Mutating a helical minibinder against a bacterial alpha/beta hydrolase

A histidine on a loop of the target stood out at this site, with side chains from two binder helices gathered around it. The target was an alpha/beta hydrolase from Pseudomonadota, possibly a single domain of the protein, and the binder had 85 residues. All structures and binding effects described here were computed, and none was measured.

Target sequence: MTSQHFFIDGPSGQLEAAITLPSGECRGIALVAHPHPLHGGTMDNKVVTTLARTFSRLGLAVFRLNFRGVGQSAGEFDHGIGETDDMLALADHARREQGNLPITLAGFSFGGYVQTRMLERIEVHRLILVAPAVKRFEVGAVPTDTLVIHGEQDEVVPLTDVLDWARPQNLPLTVVPGAGHFFHGQLTLLARIVNNACLRLL

Starting binder sequence: GLEKELEKLYDEQEKEFKEELKKHGVDEKKQKEVTKHVMALIRLLIKEFLEENAEDADTPEVQKQAIQKAKNIYTQYFNNFFGED

Co-folded model of the target and the binder:
Amino acid sequence: MTSQHFFIDGPSGQLEAAITLPSGECRGIALVAHPHPLHGGTMDNKVVTTLARTFSRLGLAVFRLNFRGVGQSAGEFDHGIGETDDMLALADHARREQGNLPITLAGFSFGGYVQTRMLERIEVHRLILVAPAVKRFEVGAVPTDTLVIHGEQDEVVPLTDVLDWARPQNLPLTVVPGAGHFFHGQLTLLARIVNNACLRLL
Amino acid sequence: GLEKELEKLYDEQEKEFKEELKKHGVDEKKQKEVTKHVMALIRLLIKEFLEENAEDADTPEVQKQAIQKAKNIYTQYFNNFFGED
Repeated sequence: MTSQHFFIDGPSGQLEAAITLPSGECRGIALVAHPHPLHGGTMDNKVVTTLARTFSRLGLAVFRLNFRGVGQSAGEFDHGIGETDDMLALADHARREQGNLPITLAGFSFGGYVQTRMLERIEVHRLILVAPAVKRFEVGAVPTDTLVIHGEQDEVVPLTDVLDWARPQNLPLTVVPGAGHFFHGQLTLLARIVNNACLRLL
Repeated sequence: GLEKELEKLYDEQEKEFKEELKKHGVDEKKQKEVTKHVMALIRLLIKEFLEENAEDADTPEVQKQAIQKAKNIYTQYFNNFFGED
């Protein structure tokens, strides 16, 4: 996956970012949010880059950033509040660069929480959550067409927590048997699930 | 007891994780920072598990589950940082 690196002005100072252009005509924008920095969270996290590659192949211009305090990004971890402002700055940049195209939000774990907060800030075409941190962070309700993918054997975010969060909103889940929180050994399957779900929307 | 067994396990995990970061060329400051936070999260998740199962926390079954959960979480983090995909 070939990415172009750059910096944007964020609310806490400069934010390190990257774009992966689609392999053909650009049909939309994807913003992909990384997990907690101390859980291996950077824009180069394996789940994040798997999502980015998948969206690029689906014709989306994919933007990632290192949240405040990660890599070369200024500031300090702000438990999702400031990170939502970071993501908003990236969204604004993406629209200036690519135009007013439909925006797909995706997030892994903590990054999922940030993207659910973005629902209050921008118009979202599609939301994709991978192992969202629904108990540790107060994750609200999401659109009924949200794709939620979770590992059966996730010991960091137990499946029961996600089921309890999803049940009141009648939200379907895609559960991968045998998969843990990081989808180790299952990243190809994760990409296939996302591709198939999003391909039907083209 | 359980607390003693868990602390022994955490010490072993911490030592192994830090050594593996060193083998992968991670500088000493980051070795300490990353390892400390991974172990703090494992400890927190086990504490939450025991609180959610407080009625049965003294049973052999819940105590075995707590130990196994700590091992499972560690393995998931180990594979995330050092495993091949």

That histidine was H39, flanked in the target by L38 and G40. The site was mostly loops and also included K135 and R136, the stretch from Q153 to V156, and the stretch around F182 and H184, with K46 and L187 on helices. The binder met it with helix 2, helix 3 and a short tail. Each variant was made from, and compared with, the best design so far, called the incumbent.

L45W changed a leucine in binder helix 2 that lay against target V156. The predicted binding outlook was negative. The variant gave no reliable pose, so contacts could not be assigned to the tryptophan. Its indole may have been too bulky for the space, but that remained a guess. The starting design stayed the incumbent.

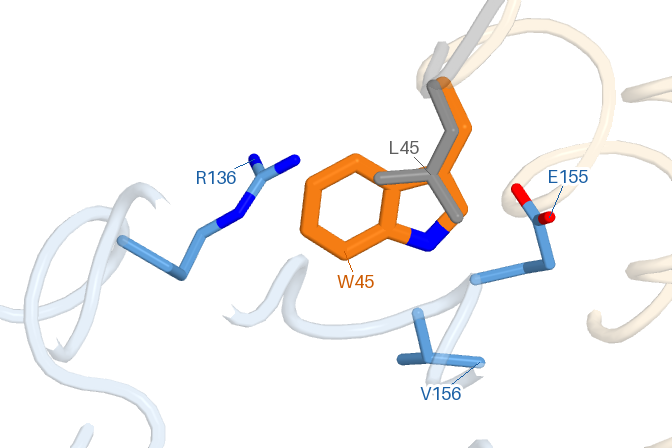
L45W near target R136, E155 and V156, with the old side chain in gray, the new one in orange and target residues in blue. Only one of the repeated predictions is pictured each time, with dashes for its possible hydrogen bonds; the discussion ignores those that don't recur across predictions.

E52D shortened a helix 2 glutamate that formed a salt bridge with target K135. Predicted affinity, with the incumbent as reference, was about maintained. The aspartate kept the charge but made no consistent contact with the target. The bridge therefore seemed to be worth little, as is common for ion pairs exposed to water. E52 was retained.

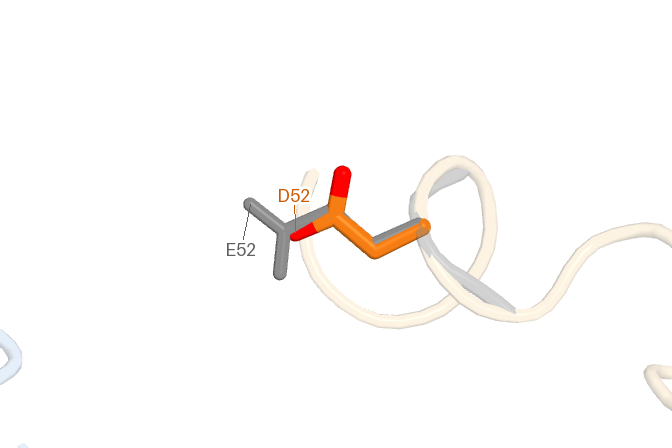
E52D, with the old binder laid onto the new pose and no target residue near enough to be drawn.

Y77F removed the hydroxyl from a helix 3 tyrosine that hydrogen-bonded to target H39 and packed against H39, V156 and F182. In short, the prediction was better binding. The phenylalanine kept that packing without the hydrogen bond. A partly buried hydroxyl must repay the cost of leaving water, and this one perhaps did not, making a plain ring the better match. Y77F was carried forward.

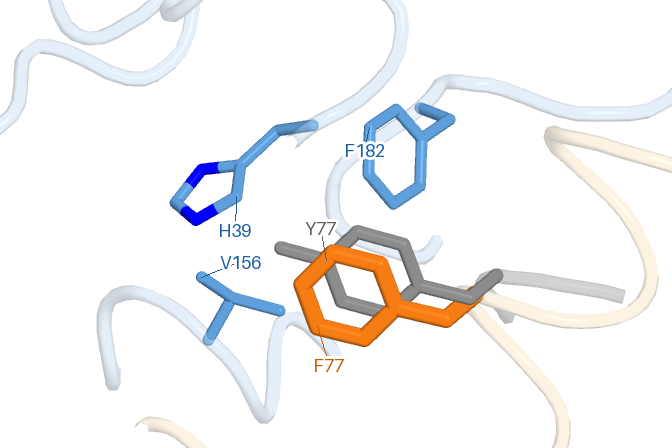
Y77F among target H39, V156 and F182.

H37L replaced a helix 2 histidine that, in the new incumbent, rested against target H36, L38 and H39. Under this mutation the interface was predicted to become weaker. The leucine reached only L38. Elsewhere, binder E33 lost touch with L38, and binder E48 lost a salt bridge to target K135. A branched, nonpolar side chain probably suited this histidine-rich loop less well than one able to form hydrogen bonds. H37 stayed.

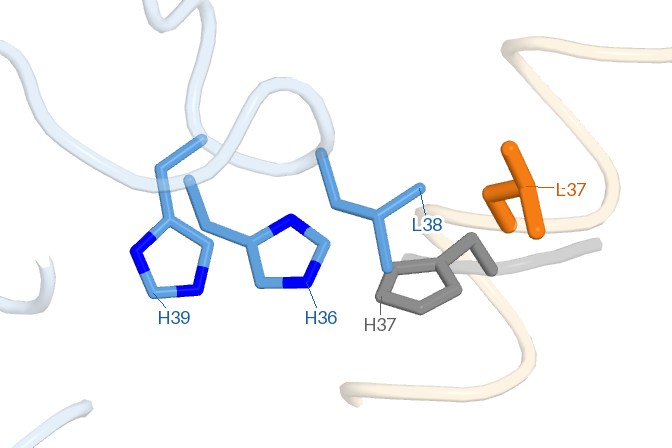
H37L beside target H36, L38 and H39.

E33K reversed the charge of a helix 2 residue that leaned on target L38. The computed outlook for binding was neutral. The lysine leaned on L38 too, while a hydrogen bond from binder N72 to target E155 disappeared. Both side chains have a stretch of methylene groups that can rest on a leucine, which may be why the charge mattered little. The mutation was not kept.

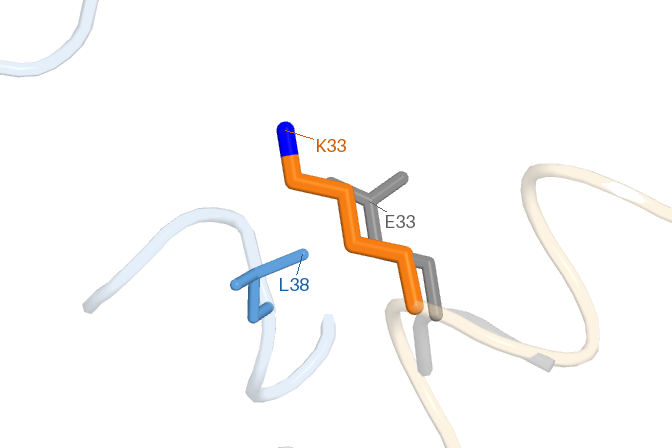
E33K next to target L38.

F81A took the ring off a helix 3 phenylalanine that covered target H39 and G40. Predicted affinity decreased relative to the incumbent. The alanine had no lasting contact with the target, and the binder's E33 contact with L38 and E48 bridge to K135 were also lost. Glycine leaves the backbone exposed for a flat ring to lie on, and a methyl group was presumably too short to stand in. F81 was retained.

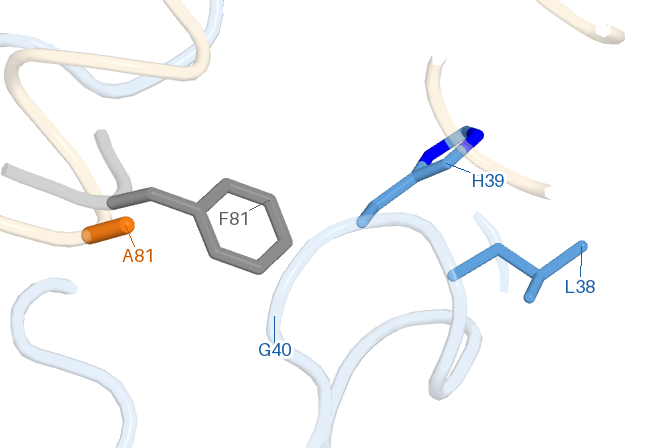
F81A with target L38, H39 and G40.

V38I added a carbon to a valine in binder helix 2 that only grazed the target's L38. The short version was a prediction of better binding. The isoleucine also only grazed L38, so the contacts did not explain the gain. Better packing within the binder, or isoleucine's somewhat greater preference for helices, might have contributed. The incumbent became Y77F/V38I.

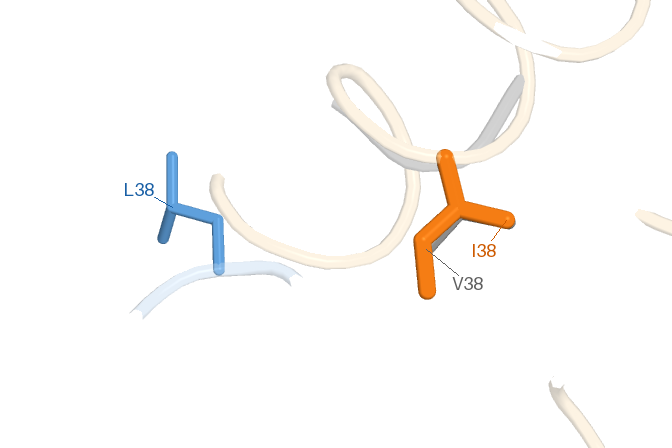
Binder mutation V38I near target L38.

H37N altered the helix 2 histidine, which now packed against target L38 and hydrogen-bonded to H39. The modelled interface became neither clearly stronger nor weaker. The asparagine stayed against L38 and hydrogen-bonded to its backbone. Binder I38 and L41 gained contact with H39, while E33 left L38, and Q76 and N80 lost their bonds to the backbones of target E155 and H39, respectively. These shifts may have cancelled out. Set beside H37L, the result suggested that hydrogen bonding mattered more here than the ring itself. The incumbent was unchanged.

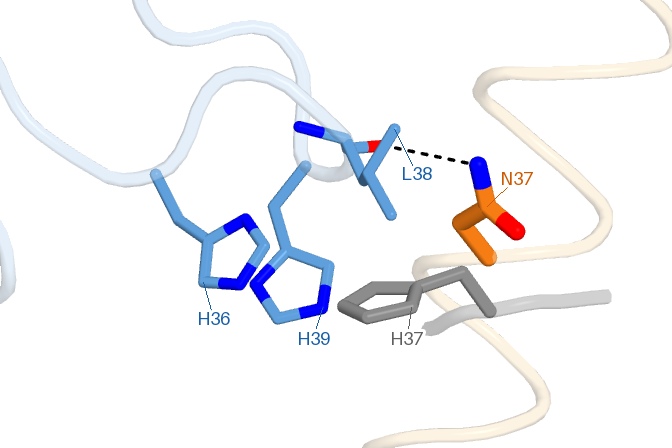
H37N beside target H36, L38 and H39.

F81W enlarged the ring lying over target H39 and G40. Its binding outlook was computed to be negative. The tryptophan packed against the same residues and found no new partner, so the contacts gave no clear cause. Since alanine had also fared worse, the spot may have called for a ring close to phenylalanine in size and shape. The variant was set aside.

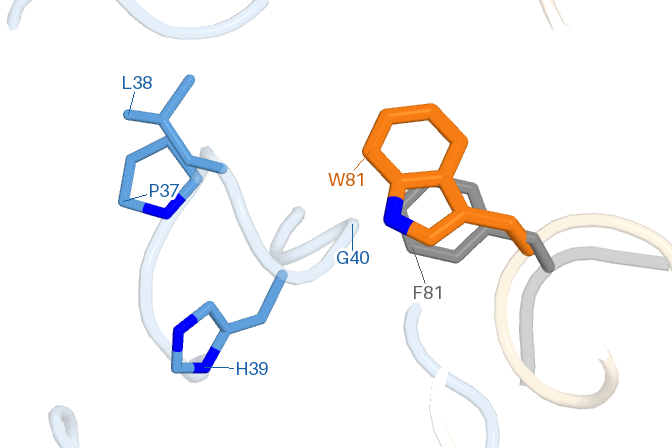
F81W with target P37, L38, H39 and G40.

F77L put an aliphatic side chain in place of the binder ring that spanned target H39, V156 and F182. Against the incumbent, predicted affinity fell sharply. The leucine reached only F182. Binder L41 picked up contact with H39, but H37 lost its hydrogen bond to that histidine, E33 left L38, and the E48 bridge to K135 broke. Both tyrosine and phenylalanine had spanned the patch, so an aromatic ring seemed necessary to tie these separate target loops together. F77 stayed.

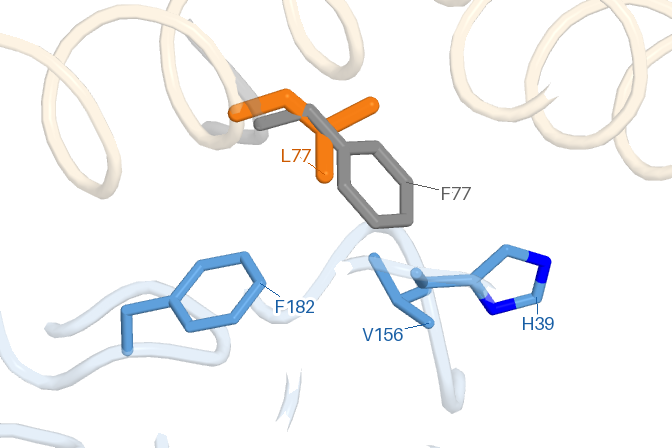
F77L among target H39, V156 and F182.

E33Q neutralized the helix 2 glutamate resting on target L38. In brief, little change in binding was predicted. The glutamine made the same contact. Negative, positive and neutral side chains had now performed alike, which pointed to a peripheral position indifferent to charge. E33 was left in place.

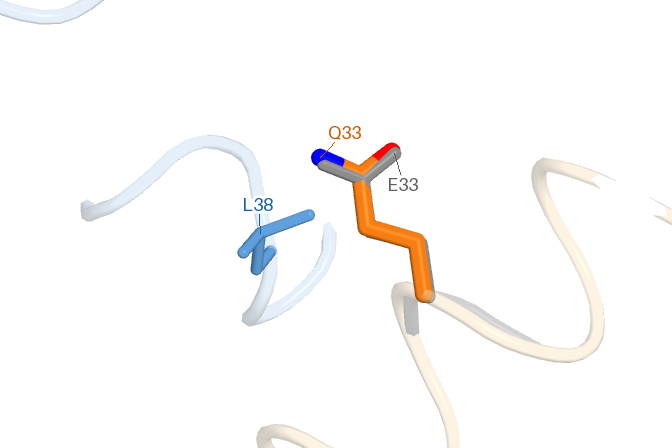
E33Q next to target L38.

F81Y added a hydroxyl to the binder ring over target H39 and G40. With this mutation the predicted interface became weaker. The tyrosine kept the packing, extended it to L38 and hydrogen-bonded to the backbones of L38 and G40, while binder Q76 lost its bond to the E155 backbone. The extra contacts evidently did not pay. Accommodating the hydroxyl may have cost desolvation or nudged helix 3, consistent with a close fit around phenylalanine. The mutation was dropped.

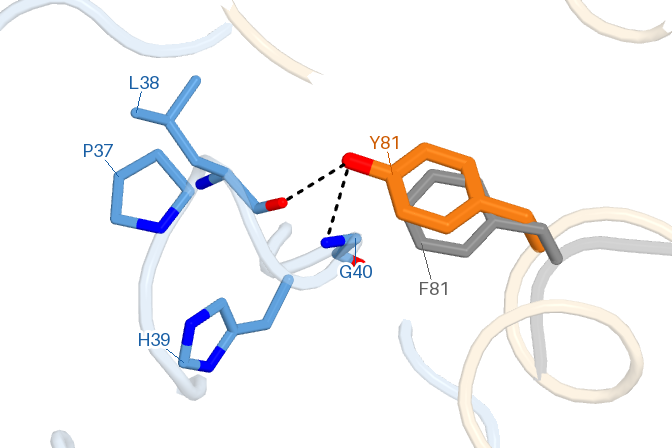
F81Y with target P37, L38, H39 and G40.

G83V gave a side chain to a glycine in the binder's tail, whose backbone hydrogen-bonded to target K46. The predicted outlook for binding was positive. The valine preserved that bond and packed against target H184, although the backbone of binder E84 lost its own bond to H184. The new nonpolar contact, perhaps helped by a less flexible tail, was the likely source of the gain. The incumbent became Y77F/V38I/G83V.

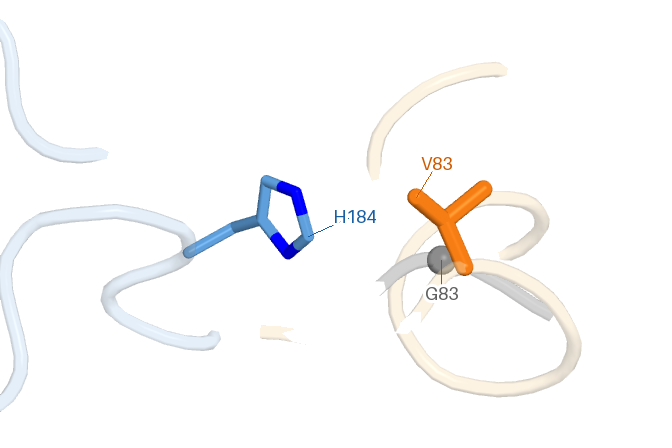
G83V beside target H184.

F81L exchanged the ring on target H39 and G40 for a smaller, branched hydrophobe. Computed affinity decreased with respect to the incumbent. The leucine only brushed those residues. Binder I38 and L41 gained contact with H39, and the N79 backbone bonded to target K46, but E33 left L38, and the bonds from H37 to H39 and from Q76 to the E155 backbone were lost. Hydrophobicity alone was apparently not enough, and with alanine, tryptophan and tyrosine also worse, the shape of phenylalanine seemed to matter. F81 stayed.

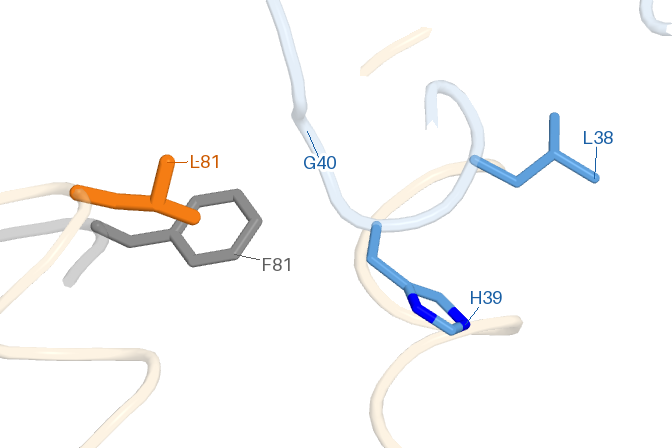
F81L with target L38, H39 and G40.

E84P placed a proline in the tail, where the glutamate made only glancing contact with target K46 and H184. The prediction, in short, was no real change in binding. The proline touched both just as lightly, and the backbone of binder N79 gained a hydrogen bond to K46. Neither the charge nor the backbone freedom at position 84 appeared to count for much. The incumbent stood.

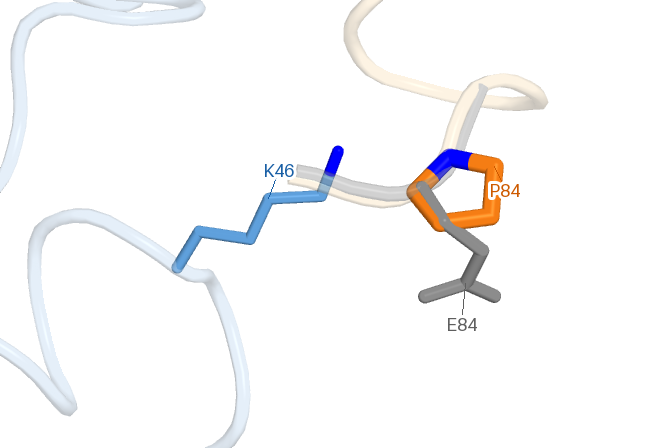
E84P near target K46.

I73N made a polar residue of a helix 3 isoleucine that packed against target E155. Under this mutation the modelled interface became much weaker. The asparagine still touched E155 and added a hydrogen bond to its backbone, so the contacts alone did not account for the drop. Isoleucine may have supplied nonpolar bulk that supported both the interface and the binder's own fold, and asparagine is also a poorer helix former. I73 was retained.

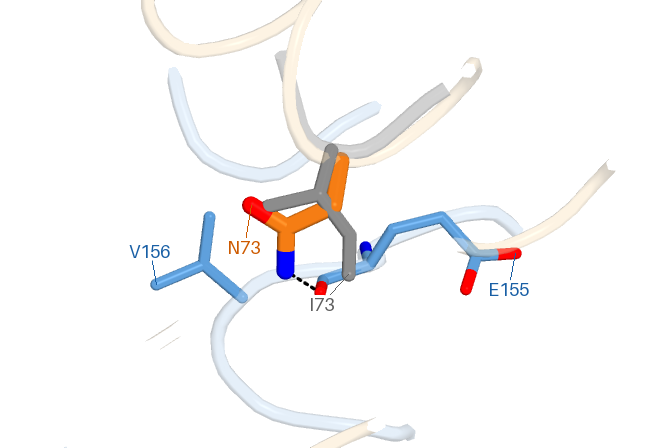
I73N beside target E155 and V156.

N80H changed a helix 3 asparagine that hydrogen-bonded to the backbone of target H39 and packed against F182. The binding outlook was predicted to be neutral. The histidine stayed on F182 and gave up the H39 bond, bonding instead to target N45 and, through its backbone, to K46. This looked like an even trade of polar partners, and it was not carried forward.

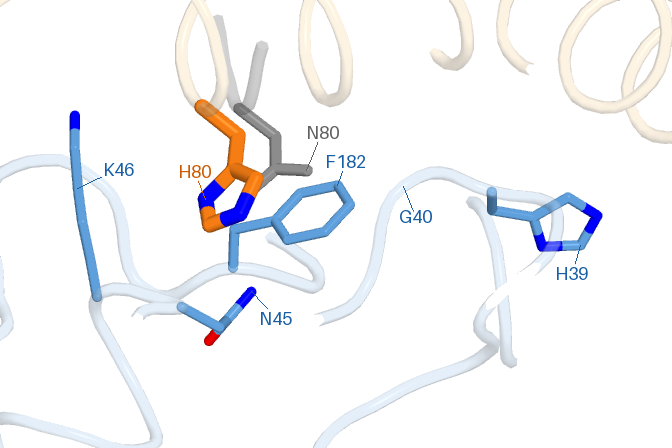
N80H among target H39, G40, N45, K46 and F182.

E16D shortened a glutamate in binder helix 1 that had no regular contact with the target. Predicted affinity stayed about level with that of the incumbent. The aspartate made no steady contact either, and a conservative change away from the interface presumably had little to act on. E16 remained.

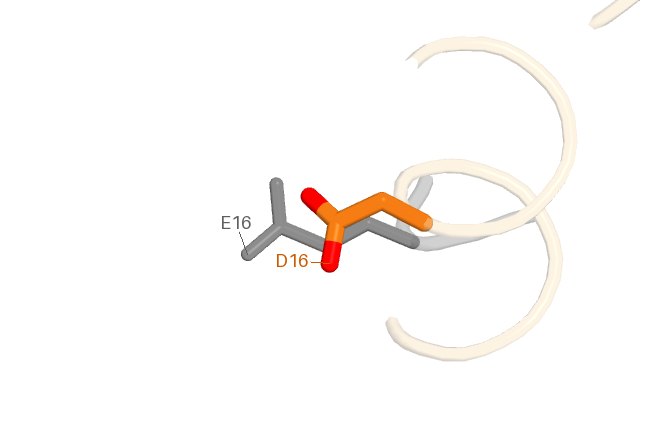
E16D, with no target residue within drawing range.

The best design overall was V38I/Y77F/G83V. It was predicted to bind far better than the starting design, and its interface was modelled with confidence.

Final binder sequence: GLEKELEKLYDEQEKEFKEELKKHGVDEKKQKEVTKHIMALIRLLIKEFLEENAEDADTPEVQKQAIQKAKNIYTQFFNNFFVED

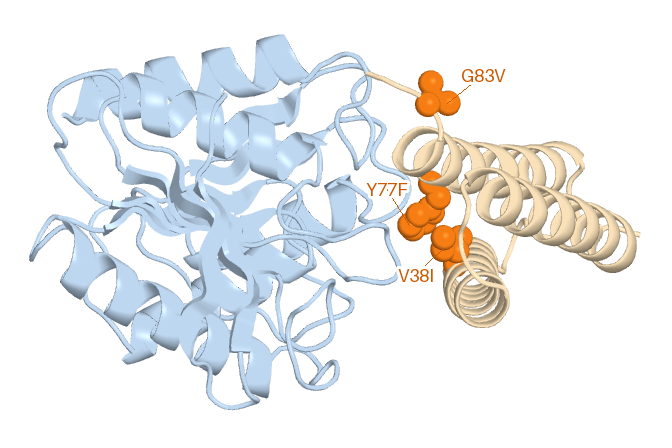
The whole final complex, with the target in pale blue, the binder in pale orange and the side chains that differ from the start as orange spheres.

The predictions favored a binder anchored by phenylalanines on helix 3, with F77 spanning target H39, V156 and F182, and F81 lying over H39 and G40. They also favored nonpolar I73 against target E155, a hydrogen-bonding histidine or asparagine at 37 beside the target's L38 and H39, valine over glycine at 83 against H184, and, for unclear reasons, isoleucine over valine at 38. Around this core, binder K69, N72 and Q76 engaged target E155, E48 paired with K135 and R136, and D85 met K46, H184 and L187, though none of these binder residues was tested by mutation. Binder positions 16, 33, 52, 80 and 84 tolerated the changes tried.

The predictions argued most strongly against leucine at 77 and asparagine at 73, and also against leucine at 37, tryptophan at 45 and every replacement tried at 81. Added hydrogen bonds were no guarantee of better predicted binding. At 73, 77 and 81, the models preferred a well-fitted nonpolar side chain to one that made an extra polar contact.